A binder for this site on SecB, a preprotein translocase subunit from Bacillota, has two kinds of chemistry to satisfy. The edge of a strand offers backbone hydrogen bonds, while the helical surface beside it mixes nonpolar side chains with polar and charged ones. All structures here are computed rather than measured, as is every verdict on whether a change strengthens binding, weakens it or leaves it alone.

The target sequence is: MITQLHARRKNMEVRSKYESALILDKIEIIESSFRKKDGSLDDLELGVQVDHSLNKIGDDKFELILTTKVADQDEKVCVWVKGRAIFNTQQENMSILERNAIAILFPYIRSYISTITTQPGMAPILLPAMNIVAMLNDQKKN

The starting design, a minibinder of 63 residues, is: NENEPIDIDAVRGVDEDGNIILTFRAQGEELVVQLPKTMDDEIVEAIKALAYDAFEQFVRRQQ

Predicted structure:
């Protein structure tokens, strides 16, 4: 009699630990481009533009598309990257889901930008910490 | 208080399958993020830092 109660409790404890988890199933770069003009790229002031969409694609399954453009005012350098991530979650608060999905995909894109801009004679483009914070705070779509 | 400090408990661990678990707790709120065990450590730490900031902003809005 007591033995049956102990078995049921073990199963319940395992499942409750991850009840609100945000699980990354897939992360990939689906499009990218890097263009630069001849000449020195030293002392360029780079701007960053970020755009995203979060879509439900199944039961507890969501797709985030995140597009990042990095360029100076005259487009002497221009980097454009489109990333895609698939999440599984039972999270019902879409504001929490959106912010944390971006927090997961953006570092991957930032690392990718550094990779594709690495070449002899050029410092890789690394997005500044201020742009990361600003992107998270300014991702309110109207 | 818009500048009041928030004590966030942010922990990186692993589950029984070896997946990376990031857990954030403050003021009755909780966020758990599971990442594949093969993800580069440098990327995981960057995710943790950004998720920390996003969680802090969320908790402040609940006040």

The binder's third strand pairs with the target's strand edge, V32 and Q34 making backbone hydrogen bonds to the stretch from target L22 to L24. A loop then leads into the binder's helix, which lies across the target's helical surface. Each design is made from, and compared with, the best one so far, called the template.

As a result of I43→T in the binder's helix, predicted affinity decreases. In the template, I43 rests against target Y108 and S111. Threonine keeps the branched shape but is smaller and more polar, so it probably covers this patch less well, although the design cannot be placed reliably enough to check. I43 stays.

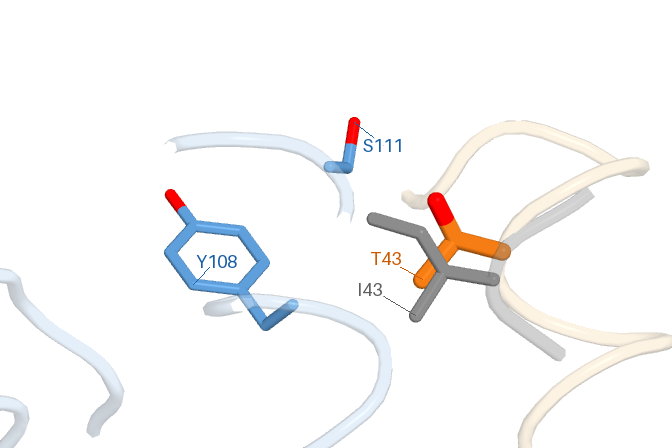
Binder I43→T beside target Y108 and S111, with the old side chain in gray, the new one in orange and target residues in blue. In every panel, a dashed line is a polar contact in that particular model; the text goes by what most predictions agree on, which may be fewer bonds.

Engineered into the template, R61→E greatly tightens predicted binding. Near the end of the binder's helix, R61 holds a positive charge close to target R99 and K140, which are also positive. Glutamate forms a salt bridge with R99 instead, and trading repulsion for attraction likely explains the size of the gain. This design becomes the template.

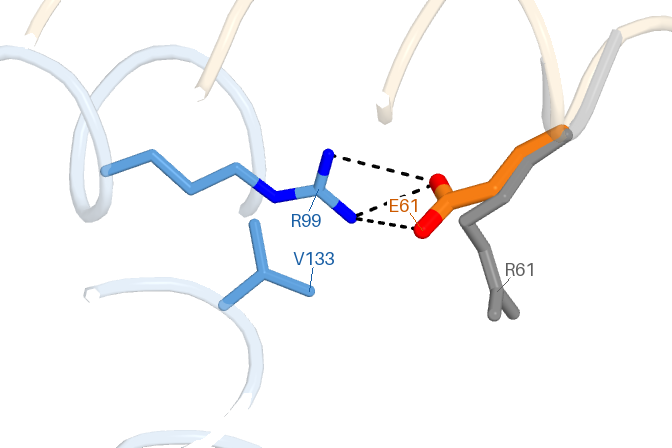
Binder R61→E with target R99 and V133, the old binder superimposed on the new pose.

After E29→Q and I47→L, the binder is expected to hold the target far more loosely than the template does. Binder E29, on the third strand, has no lasting contact with the target, whereas I47, on the helix, sits against target I104 and P107. Leucine branches farther from the backbone and may fit there poorly, but the bound arrangement is uncertain and neither change is tested alone. Both are dropped.

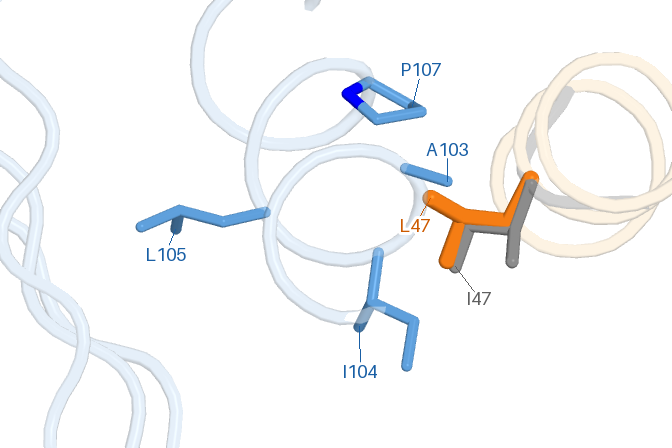
Binder I47→L, overlaid on the earlier design's pose, with target A103, I104, L105 and P107.

For I47→V with Q62→M, the computed outcome against the template is negative for binding. Valine still reaches target I104 and P107, and binder position 62, at the helix's end, makes no stable contact as either residue. Being a carbon shorter than isoleucine, valine may fill the space less snugly, though a cost from the methionine cannot be excluded. The template is unchanged.

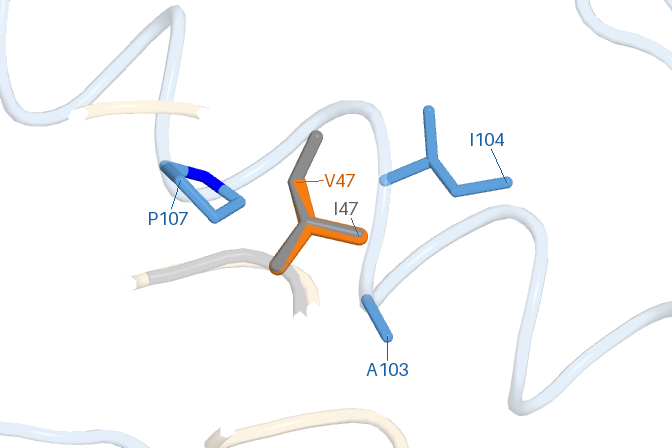
Binder I47→V with target A103, I104 and P107.

With E30→R on the binder's third strand, predicted affinity falls sharply. Neither side chain keeps a contact with the target, so direct contacts do not explain the loss. Reversing the charge could alter longer-range electrostatics or unsettle the binder's own fold. E30 is retained.

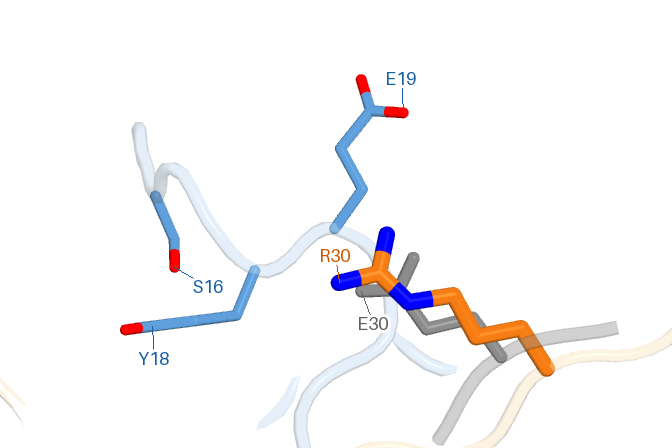
Binder E30→R with target S16, Y18 and E19.

Introducing P36→K into the template greatly loosens modelled binding. Binder P36 lies in the loop just past the pairing strand, against target L24, and the lysine design has no dependable bound structure. Proline offers a compact nonpolar surface and restricts the backbone, so a flexible, charged residue plausibly sacrifices both packing and loop shape. The proline stays.

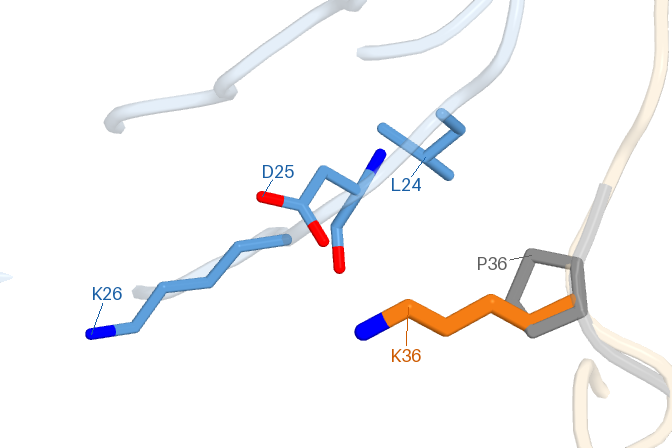
Binder P36→K, placed on the earlier design's pose, with target L24, D25 and K26.

After I43→M, the binder's predicted grip is weaker than the template's. In the current template, binder I43 leans on target S111, while methionine lies against P107 and Y108 instead. Since threonine also loses here, the position seems to prefer a side chain that is both nonpolar and branched, and methionine's flexibility may cost more than its reach earns. The change is not kept.

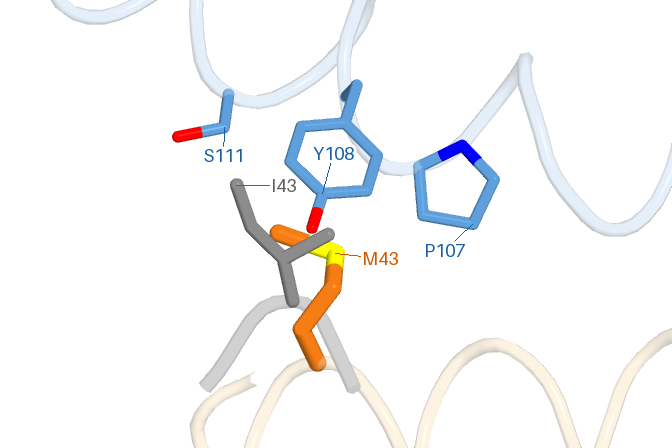
Binder I43→M with target P107, Y108 and S111.

Compared with the template, L31→K computes as unfavorable for binding. Binder L31, on the pairing strand, nestles against target N100. Lysine gives that up and only grazes target S20, Q91 and I96. Elsewhere, binder M39 gains contact with target I27, apparently too little to offset replacing a settled nonpolar side chain with a charged one that prefers water. L31 remains.

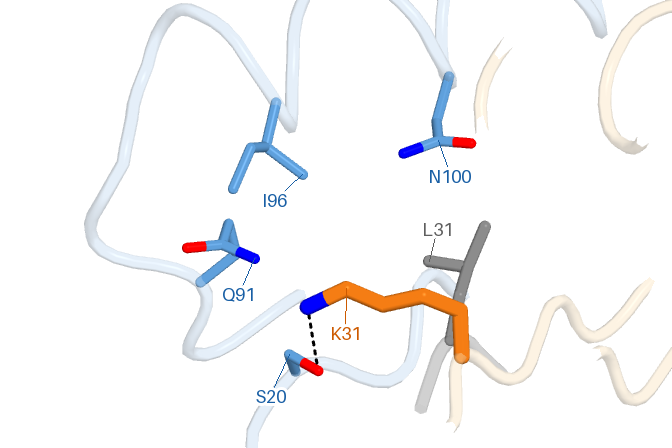
Binder L31→K with target S20, Q91, I96 and N100.

As a result of E29→Y and Q57→E together, expected affinity drops. Binder position 29 still makes no sustained contact, and position 57, on the helix, meets target V133 as either glutamine or glutamate. The binder shifts on the target, bringing its M39 against target I27 and its I43 against target P107. These contacts give no clear reason for the loss, which cannot be assigned to either change. Neither is carried forward.

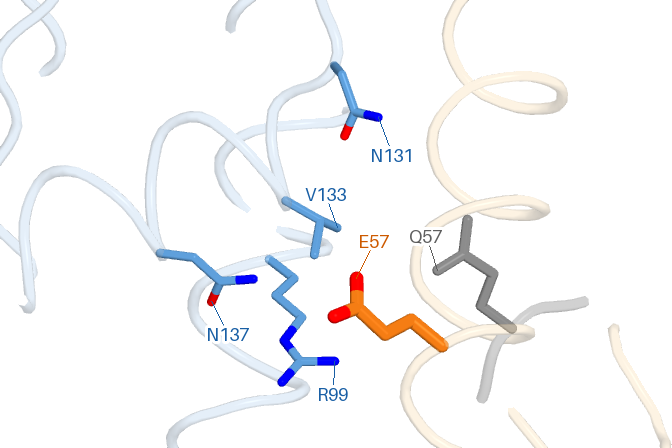
Binder Q57→E with target R99, N131, V133 and N137.

Built into the template, E30→D and F58→H roughly preserve predicted binding. Aspartate keeps the negative charge at binder position 30, again without settling against the target. On the binder's helix, histidine lies against target I96 as phenylalanine does, suggesting that another flat ring can serve, though the two changes could mask each other's effects. With no clear gain, the template stands.

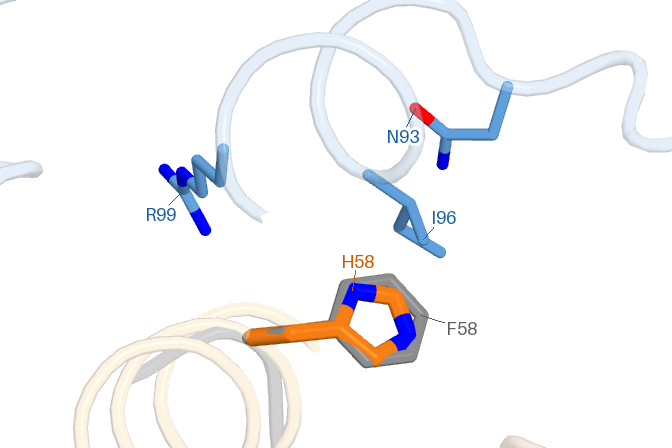
Binder F58→H with target N93, I96 and R99, the old binder superimposed on the new pose.

After E30→N, the binder is predicted to hold on more loosely than the template. Asparagine brushes target S20, where glutamate has no steady partner, which hardly explains a loss. The series at this position is more informative: aspartate is tolerated in a paired change, neutral asparagine is worse, and positive arginine is far worse. That order suggests the negative charge itself is useful, and E30 stays.

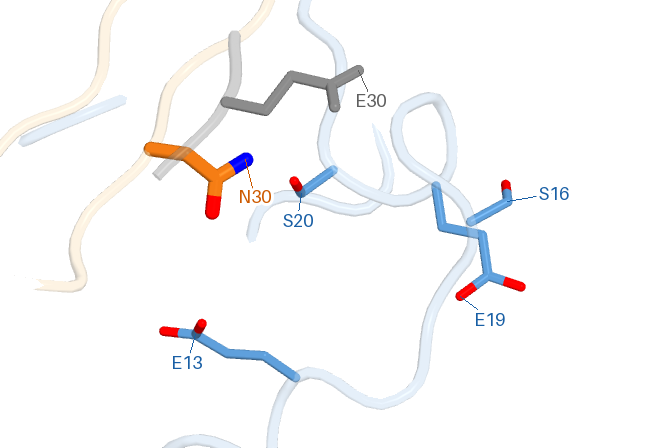
Binder E30→N with target E13, S16, E19 and S20.

The computed effect of F58→V on binding is negative relative to the template. Valine still meets target I96, but farther along the helix binder L50 loses its contact with target I132. A small branched residue may support the helix's placement less well than the ring of phenylalanine or histidine. F58 is retained.

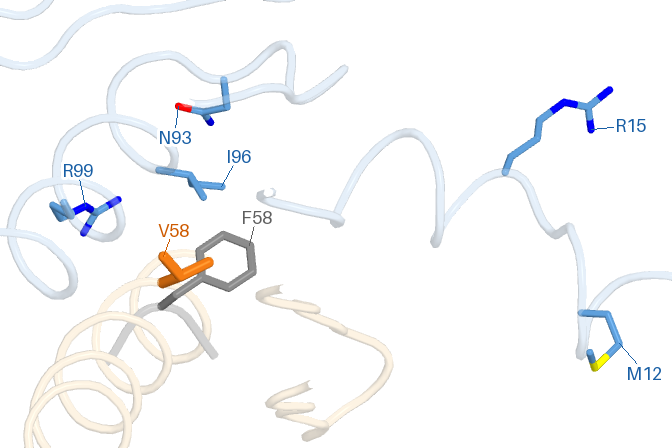
Binder F58→V with target M12, R15, N93, I96 and R99.

As a result of A54→V, predicted affinity increases. Binder A54, on the helix, only skims target R99 and V133, whereas valine presses against R99, and binder M39 also comes to rest on target I27. The added methyl groups probably fill a gap beside the arginine, whose hydrocarbon stem can accept nonpolar packing while its tip stays free for a salt bridge. This design becomes the template.

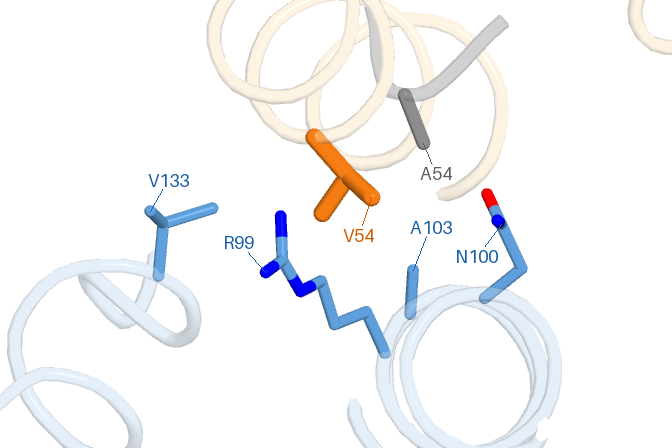
Binder A54→V with target R99, N100, A103 and V133.

Made together in the template, L50→A and A51→L tighten modelled binding. Before the change, binder L50 spans target A103, P107 and I132, while its helix neighbor A51 scarcely reaches N100 and A103. Afterward, A50 keeps only A103, and L51 lies against N100, A103 and I104. Binder V33 also loses target I104, and binder A46 loses target P107. The bulk seems better placed at position 51, enough to outweigh those losses, but only the pair can be credited. Both changes are carried forward.

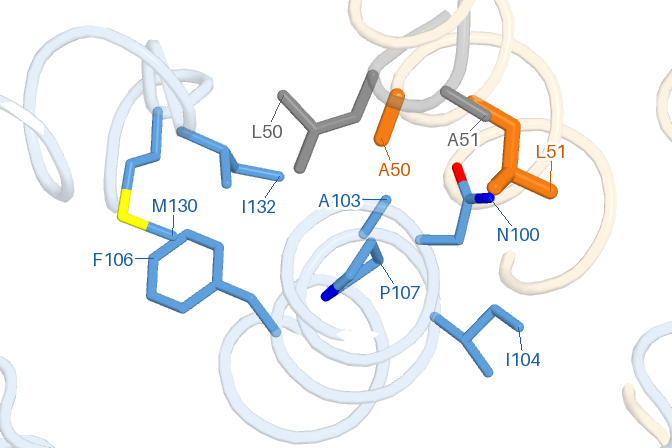
Binder L50→A and A51→L with target N100, A103, I104, F106, P107, M130 and I132.

After L35→V, the binder is expected to hold the target about as tightly as the template does. At the end of the pairing strand, binder L35 sits against target L24, which the shorter valine only just reaches. Meanwhile binder V33, M39 and A46 pick up target I104, Y108 and P107, respectively, so small adjustments elsewhere may compensate. The template keeps L35.

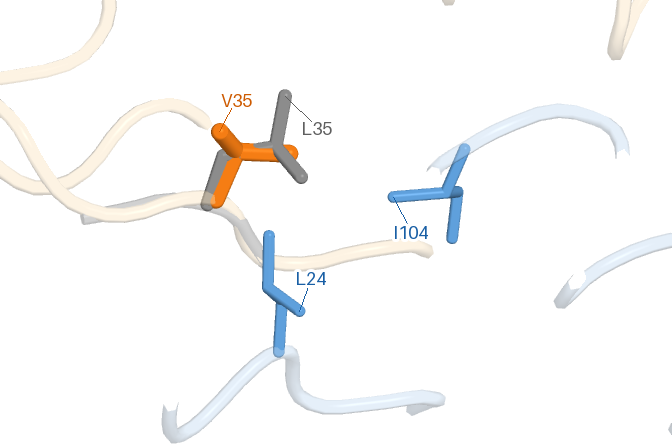
Binder L35→V with target L24 and I104.

Set against the template, M39→V computes as essentially flat for binding. Binder M39, in the loop before the helix, rests on target I27, and valine makes no persistent contact. That the contact can go at little cost suggests it contributes little. M39 stays.

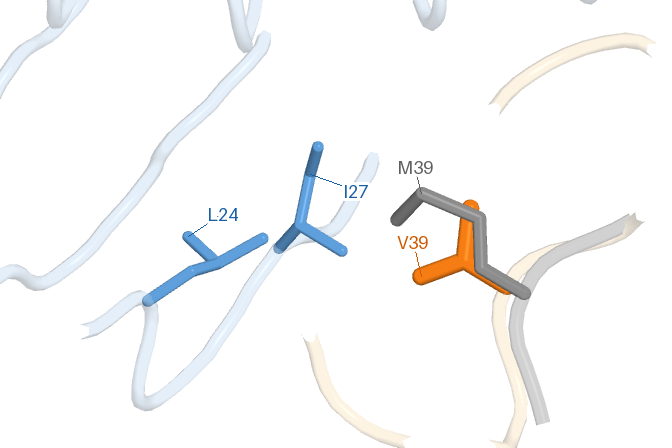
Binder M39→V with target L24 and I27.

The best design overall combines L50→A, A51→L, A54→V and R61→E. It has a confidently modelled interface and is predicted to bind far better than the starting design.

Its sequence is: NENEPIDIDAVRGVDEDGNIILTFRAQGEELVVQLPKTMDDEIVEAIKAALYDVFEQFVREQQ

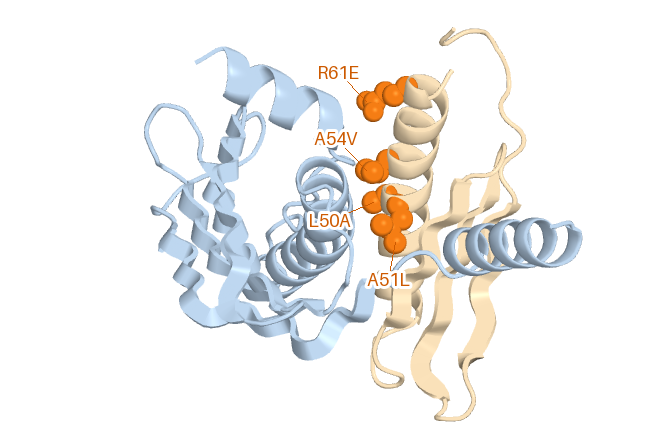
The whole final complex, with the target in pale blue, the binder in pale orange and the side chains that differ from the start as orange spheres.

The predictions favor a binder that pairs a strand with target L22 to L24, here through the backbone of V32 and Q34, and flanks that pairing with nonpolar side chains. Binder L31 against target N100 and binder P36 against target L24 both fare better than lysine. Binder positions 35 and 39 are more forgiving, each accepting valine. At binder position 30, a negative charge is favored even without a steady contact, and arginine is especially costly.

Along the binder's helix, the predictions favor closely matched shapes. Isoleucine is the best residue tried at position 43, by target Y108 and S111. It is also the safer choice at 47, over target I104 and P107, although that evidence comes from paired changes. Alanine at 50 with leucine at 51 suits the surface around target A103, valine at 54 reaches target R99, and a ring at 58 appears to suit target I96 better than valine does. At binder position 61, the predictions strongly favor glutamate paired with target R99, and a positive charge facing that arginine is the thing to avoid.